Nanobody substitutions against the sulfurtransferase subunit TusB

A binder at this site must cover greasy side chains on a helix, satisfy the backbone of a neighbouring strand, and accommodate the charged residues around both. The target is sulfurtransferase complex subunit TusB from unclassified Nitrospirota, possibly a single domain of it, and the binder is a 124-residue nanobody. The structures and all verdicts on binding come from computation, not from experiment.

Target sequence: MRKVLYILSKGPAPLSDVLLPKEASPGKDISFLLIQDAVSLEQVPGAQTYALVDDVRARNVRTRFPTVSYRDMLRMIFDADAVIAL

Starting nanobody: QVQLQESGGGLVQTGGSLRLSCKASGRTSSIDVTAWSRQAPGKQREFVASIIPANDETYYSGSVKGRFTVSRDNAKETVYLQMNDLKPEDSAVYYCAAVDLSLLGLPGAEIVYWGRGTQVTVSS

Computed backbone of the complex, before any changes:
Amino acid sequence: MRKVLYILSKGPAPLSDVLLPKEASPGKDISFLLIQDAVSLEQVPGAQTYALVDDVRARNVRTRFPTVSYRDMLRMIFDADAVIAL
Amino acid sequence: QVQLQESGGGLVQTGGSLRLSCKASGRTSSIDVTAWSRQAPGKQREFVASIIPANDETYYSGSVKGRFTVSRDNAKETVYLQMNDLKPEDSAVYYCAAVDLSLLGLPGAEIVYWGRGTQVTVSS
Repeated sequence: MRKVLYILSKGPAPLSDVLLPKEASPGKDISFLLIQDAVSLEQVPGAQTYALVDDVRARNVRTRFPTVSYRDMLRMIFDADAVIAL
Repeated sequence: QVQLQESGGGLVQTGGSLRLSCKASGRTSSIDVTAWSRQAPGKQREFVASIIPANDETYYSGSVKGRFTVSRDNAKETVYLQMNDLKPEDSAVYYCAAVDLSLLGLPGAEIVYWGRGTQVTVSS
């Protein structure tokens, strides 16, 4: 199983269809991590989505996604087979 | 771009110690986090330890905490992994990795650089 982590850092602008996974790919485990201004997003096209708690607090926003610490983010980054900016 | 080169691997007996080095070259000022991961034959790569250059904060996996220490030398652009009380299950190829968060501004960019690895073998 290949792990792919997408990191979104920007607010509610249309995401490029070319860069987004269209559907779950066989043999891939896809997750999304929201950081910086992206912690405000309410709609993300993946089932496994997390927000960095530090950025949620810094922006005083509410998120419907589970939050992760900076330590958790580092573990996610280094456990992934690919880490891709969106 | 950043290039990473690991060294210091080798054969050591159970209970022994090794120190690995990861030398970074290229655009090294852009590195936000340096980490060690390892991969044993037939297993998935797993996180070992990381260090944040800005404040020297460190993080360890549960399997190595208390036995391994990550540190760095700014002047030499080198990150170290001191491995003590080594066990046969620590045998793996150890990889150095670096994260460049500035690449988040480039949609589609892969933000992690990986080294080529150094073999550590712990005999019974």

Numbering is sequential along each chain, not by an antibody scheme. Initially, binder V33, A35, F47, A97 and V99 surround target F78, while CDR2 meets the same helix at Y70, R71 and L74. In CDR3, G108, A109 and I111 form backbone hydrogen bonds with the target strand at A85 and V83. Every substitution is in the binder, and each candidate is compared with the parent sequence, the best design so far.

Candidate 1. I to R at position 52, A to D at position 97 and E to D at position 110 give a far poorer predicted binder. No reliable pose emerges. In the parent, I52 rests on target Y70 and A97 on target F78, while E110 only grazes the strand. Putting charges into those nonpolar contacts is plausibly costly, though the substitutions cannot be judged separately.

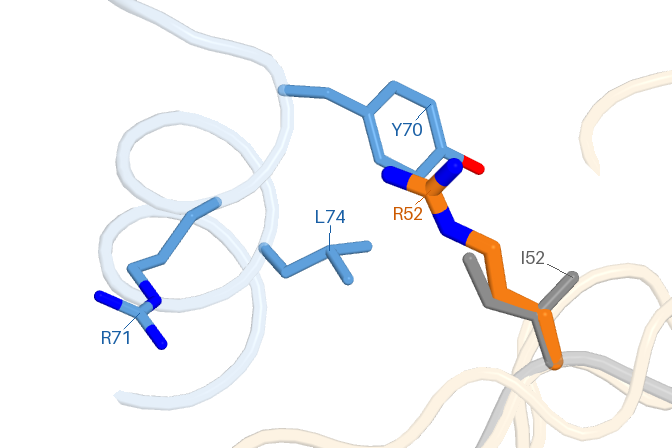
I to R at position 52, laid onto the parent pose near target Y70, R71 and L74, with the old side chain gray, the new one orange and target residues blue. Throughout, dashed lines are the polar contacts of just the one model drawn; some don't hold up in repeat predictions, and the text doesn't count them.

Candidate 2. A to L at position 35, in CDR1, makes a better predicted binder. Both residues touch target F78, and leucine probably covers more of the ring. Binder S50 and Y59 join that contact as A97 and V99 leave it; V33 loses target L74, and Q44 hydrogen-bonds to the backbone of target M1. This becomes the parent sequence.

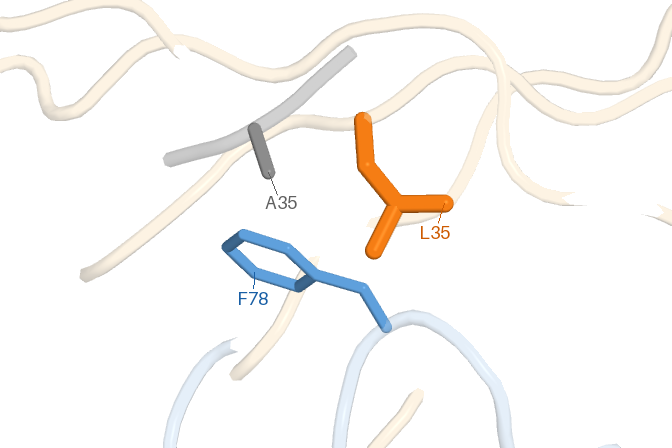
A to L at position 35, beside target F78.

Candidate 3. With L to F at position 103 and L to M at position 104, the design is a much poorer predicted binder. Of these CDR3 residues, L103 only brushes target A85, whereas L104 lies against target I7 and hydrogen-bonds through its backbone to target S9. The variant has no dependable pose, so contacts cannot explain why two hydrophobic replacements fare so badly.

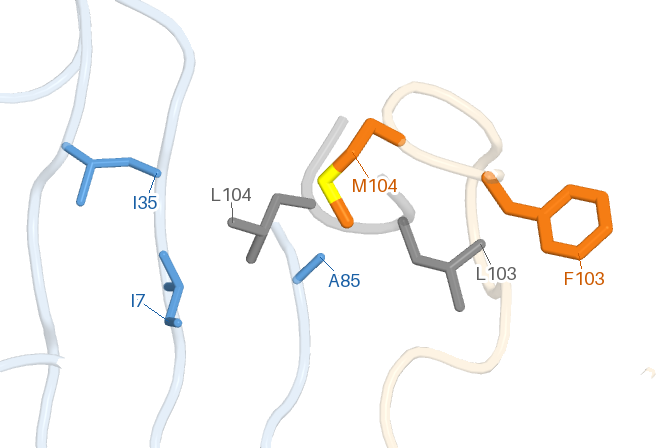
L to M at position 104 and L to F at position 103, laid onto the parent pose near target I7, I35 and A85.

Candidate 4. L to I at position 35, V to L at position 99 and L to R at position 104 yield a far poorer predicted binder. The original residues contact target F78, I77 and I7, respectively; the variant's placement is uncertain. Arginine beside nonpolar I7 is a reasonable suspect, but either accompanying change may contribute.

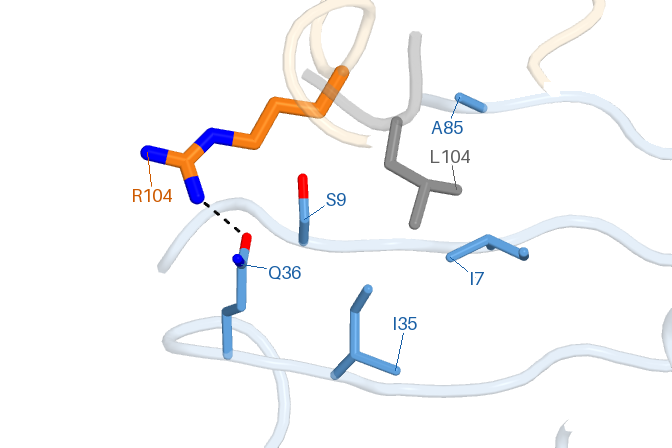
L to R at position 104, near target I7, S9, I35, Q36 and A85.

Candidate 5. Combining I to S at position 52, L to K at position 103 and P to V at position 107 produces a much poorer predicted binder. The model cannot place it confidently. In the parent, I52 and L103 touch the target only lightly, but P107 sits against target L86. Losing proline's rigidity may unsettle CDR3, as may exchanging leucine for a charge.

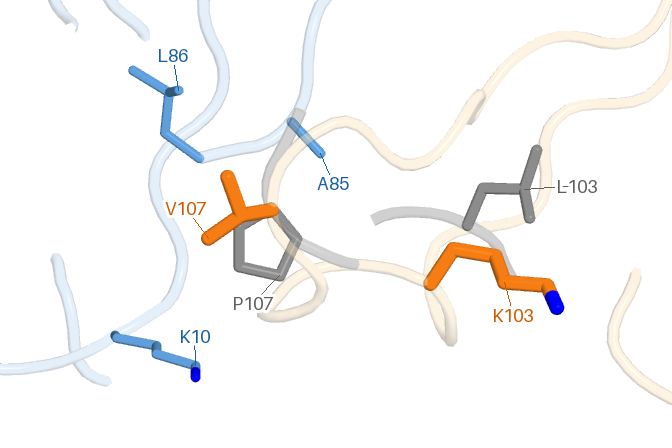
P to V at position 107 and L to K at position 103, near target K10, A85 and L86.

Candidate 6. Y to R at position 59, with G to K at position 105, is a far poorer predicted binder. In CDR2, tyrosine contacts target R71 and F78; arginine keeps only R71, bringing like charges together. K105, like the glycine, grazes target K10, another positive residue. Repulsion is a likely cause, and binder L104 and P107 also lose their contacts with target S9 and L86.

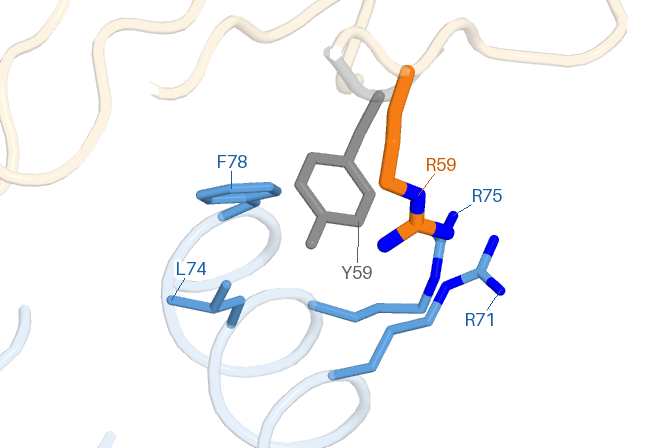
Y to R at position 59, near target R71, L74, R75 and F78.

Candidate 7. G to E at position 105 and A to T at position 109 give a better predicted binder. E105 still only skims target K10, although its charge is complementary. T109 keeps the backbone bond to target A85, and threonine's branched side chain generally suits strands. Binder E110 gains target A82, and L104 trades its bond to target S9 for packing against A85. Either substitution could be responsible, and both enter the parent sequence.

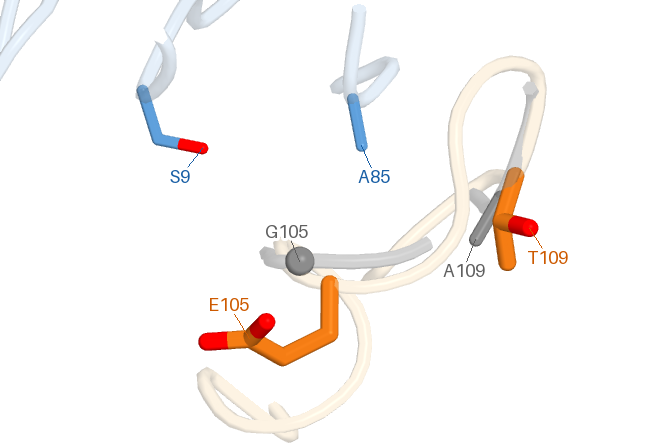
A to T at position 109 and G to E at position 105, near target S9 and A85.

Candidate 8. L to A at position 35, N to D at position 55 and V to L at position 99 together make a better predicted binder. The restored alanine still touches target F78, the larger L99 keeps target I77, and position 55 has no steady contact either way. Binder V33 regains target L74, F47 meets target R75, and S37 hydrogen-bonds to the F78 backbone. Meanwhile binder S50 and Y59 leave F78, and L104 leaves target A85. Bulk at 99 may substitute for bulk at 35. All three changes carry forward, and in this new parent E105 forms a salt bridge with target K10.

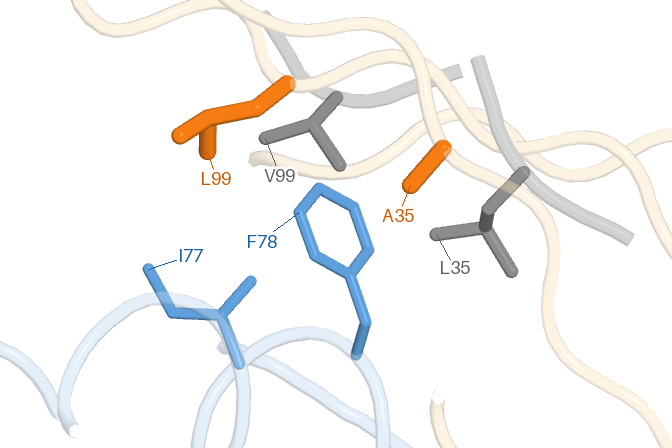
V to L at position 99 and L to A at position 35, beside target I77 and F78.

Candidate 9. Y to F at position 59 gives a comparable predicted binder, and the parent is retained. Either ring lies against target Y70, R71 and L74, which suggests that the hydroxyl adds little.

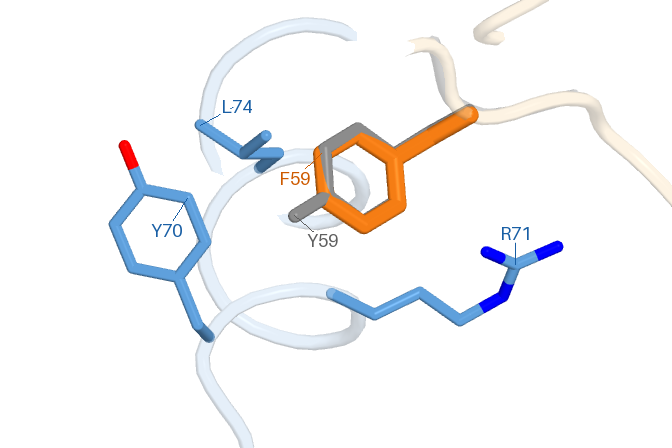
Y to F at position 59, beside target Y70, R71 and L74.

Candidate 10. L to E at position 104 and P to M at position 107 result in a far poorer predicted binder. M107 keeps target L86, but E104 abandons target I7 for a salt bridge with K10, which binder E105 loses. The hydrogen bonds from binder S37 and Q44 disappear, and binder K65 approaches the like charge of target R71. Binder R45 and L99 gain contacts with target F78, apparently too little compensation.

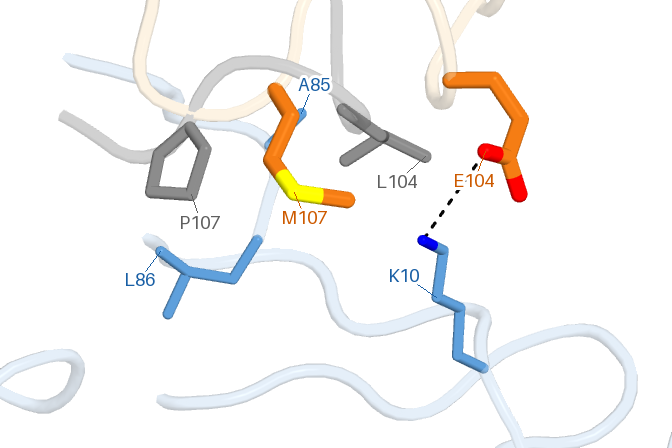
L to E at position 104 and P to M at position 107, with the parent laid onto the new pose near target K10, A85 and L86.

Candidate 11. After I to V at position 52 and A to S at position 54, the design is about as good a predicted binder as the parent, which stays. The shorter valine withdraws to a light touch on target Y70, and position 54 has no steady contact before or after. Close packing from position 52 seems dispensable here.

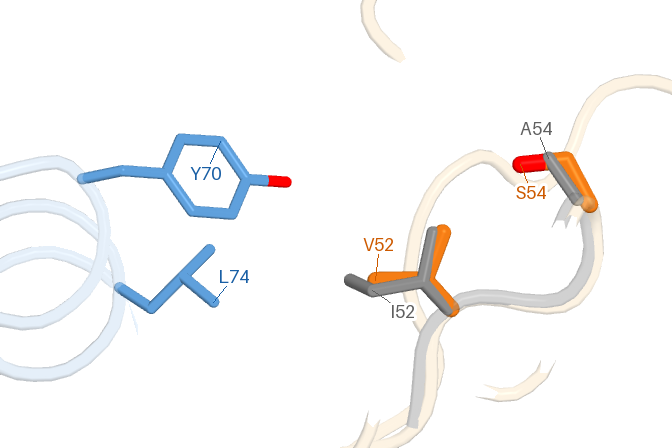
I to V at position 52 and A to S at position 54, near target Y70 and L74.

Candidate 12. L to T at position 104 with I to F at position 111 makes a much poorer predicted binder. Threonine loses target I7 and merely grazes nearby residues. F111 keeps the backbone bond to target V83 and spreads onto I7, I84 and A85, while binder Y59 and E110 lose target Y70 and A82. The ring's wider reach does not rescue the pair.

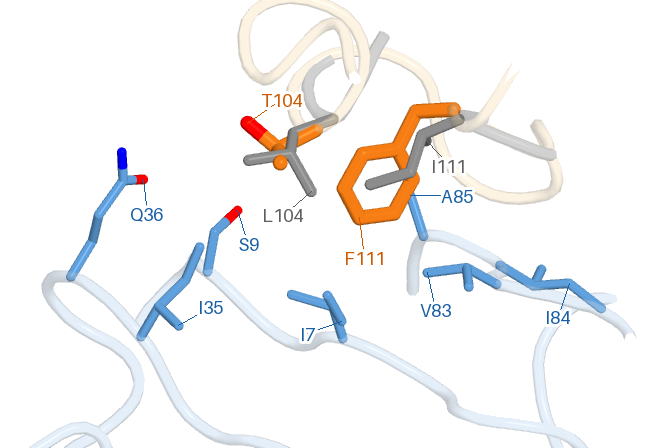
I to F at position 111 and L to T at position 104, near target I7, V83, I84 and A85.

Candidate 13. A far poorer predicted binder follows from L to G at position 99 and T to F at position 109. Glycine gives up target I77 and scarcely reaches F78, and binder V33 loses target L74, although V112 gains F78. F109 preserves the backbone bond to target A85 but adds no packing. Removing leucine probably leaves a gap against the helix.

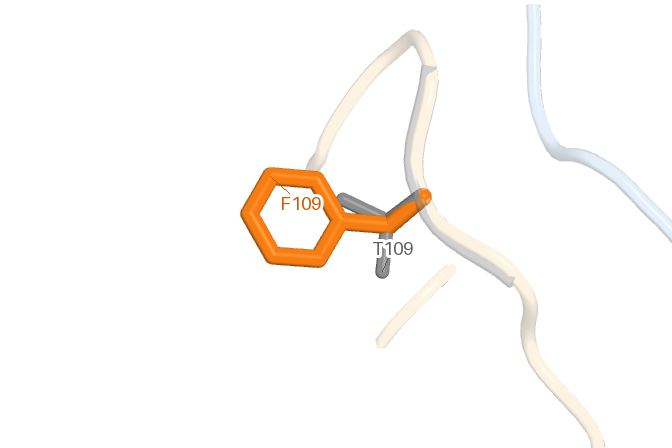
T to F at position 109, with no target residue close enough to draw.

Candidate 14. A to T at position 97 and L to A at position 104 give a much poorer predicted binder. T97 still contacts target F78, but A104 offers a backbone bond to target S9 in place of packing on I7. Binder F47, Y59 and W114 lose target R75, Y70 and F78, respectively. Both a shortened contact at 104 and crowding at 97 are possible causes.

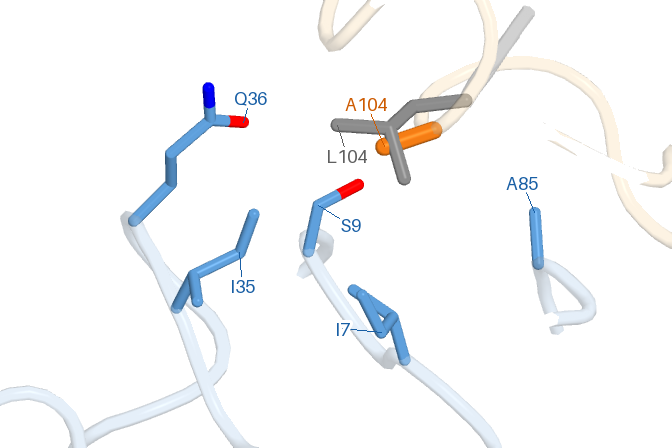
L to A at position 104, near target I7, S9, I35, Q36 and A85.

Candidate 15. P to S at position 53 and L to V at position 99 produce a poorer predicted binder. Position 53 makes no steady contact either way, while V99 touches target F78 instead of I77. Binder R45 gains a salt bridge with target D81, but the S37 and Q44 hydrogen bonds and W114's packing are lost. Valine may be too short alongside A35, though losing proline could also loosen CDR2.

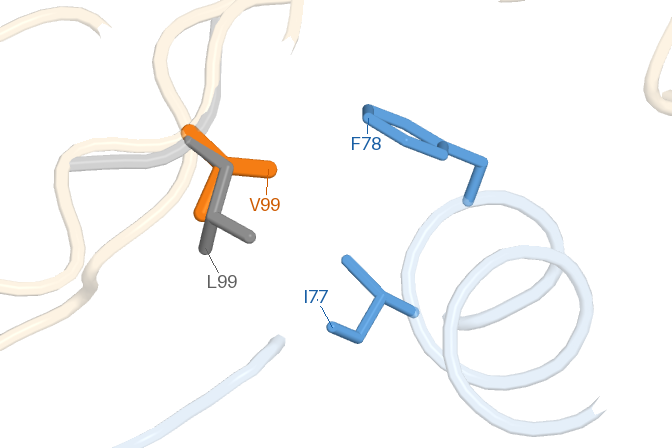
L to V at position 99, beside target I77 and F78.

Candidate 16. With P to T at position 53, L to A at position 99 and E to R at position 105, the design is a poorer predicted binder. Position 53 again lacks steady contact. A99 loses target I77 and only brushes F78, while R105 cannot keep the salt bridge with target K10. Both losses plausibly matter, despite binder L104 regaining target A85.

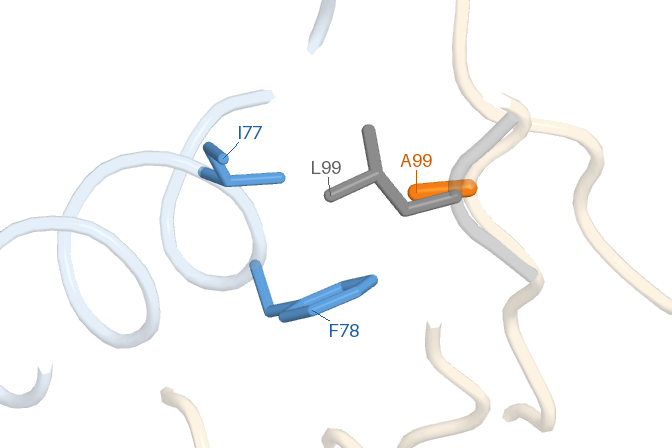
L to A at position 99, near target I77 and F78.

Candidate 17. L to R at position 106 leaves an essentially equivalent predicted binder, so the parent stands. Both residues barely reach target A85. This side chain probably faces solvent, where a charge costs little.

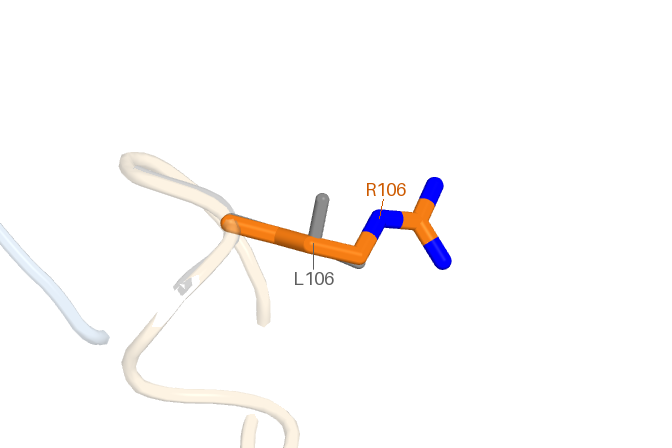
L to R at position 106, with no target residue near enough to show.

Candidate 18. T to F at position 109 and E to F at position 110 make a far poorer predicted binder. F109 lies against target I84 but loses the backbone bond to A85, and F110 exchanges packing on target A82 for a glancing touch on V83. Binder E105 and P107 lose target K10 and L86. The adjacent rings seem to disturb the strand pairing.

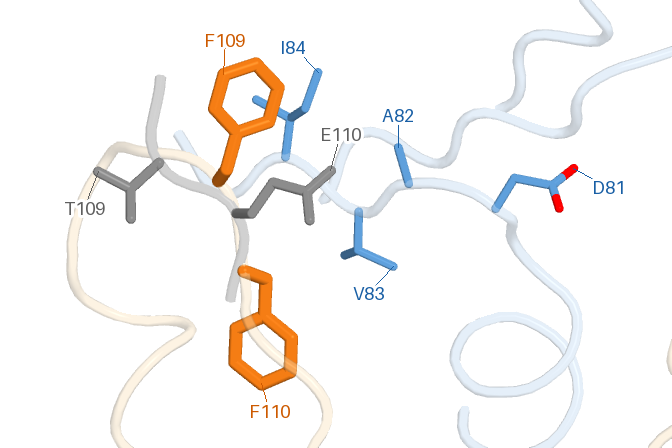
T to F at position 109 and E to F at position 110, near target D81, A82, V83 and I84.

Candidate 19. I to V at position 52 with L to F at position 103 is a poorer predicted binder. V52 again eases away from target Y70, and F103, like leucine, grazes target A85. Binder L104 gains target S9 as E110 loses target A82. Since V52 is tolerated in candidate 11, suspicion falls on F103, though the contacts offer no clear mechanism.

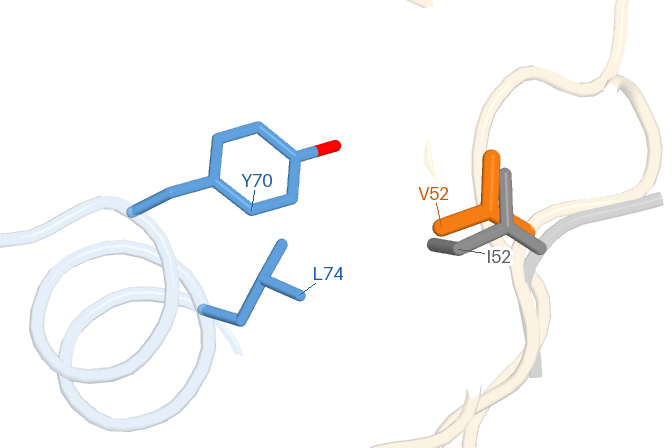
I to V at position 52, near target Y70 and L74.

The best design is candidate 8, a far better predicted binder than the start, with a confidently modelled interface. It carries N to D at position 55, V to L at position 99, G to E at position 105 and A to T at position 109.

Final nanobody: QVQLQESGGGLVQTGGSLRLSCKASGRTSSIDVTAWSRQAPGKQREFVASIIPADDETYYSGSVKGRFTVSRDNAKETVYLQMNDLKPEDSAVYYCAALDLSLLELPGTEIVYWGRGTQVTVSS

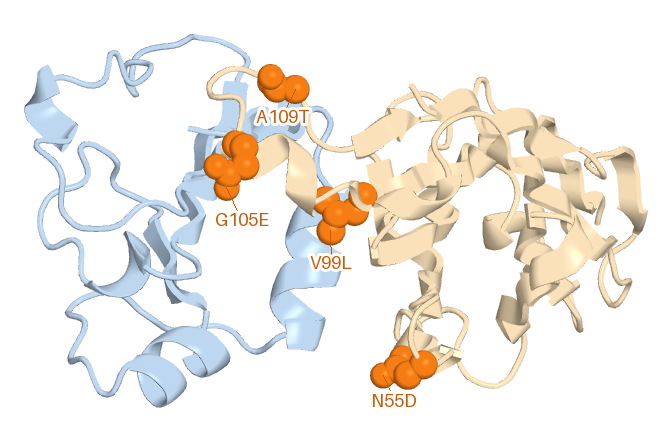
The final complex, with the target pale blue, the binder pale orange and side chains that differ from the start as orange spheres.

The predictions favor a nonpolar surface around target F78, supplied by binder V33, A35, F47, A97 and W114, with leucine at 99 reaching target I77. They favor an aromatic ring at 59, tyrosine or phenylalanine, across target Y70, R71 and L74. Along the target strand, they favor intact backbone bonds from binder G108, T109 and I111, supported by L104 against target I7, P107 against target L86 and glutamate at 105 near target K10. Position 106 tolerates a charge, and 52 tolerates valine.

The changes to avoid, inferred from candidates with several substitutions at once, are replacing L104, shrinking 99 alongside A35, placing positive charge near target R71 or K10, and adding aromatic bulk at 103 or from 109 to 111.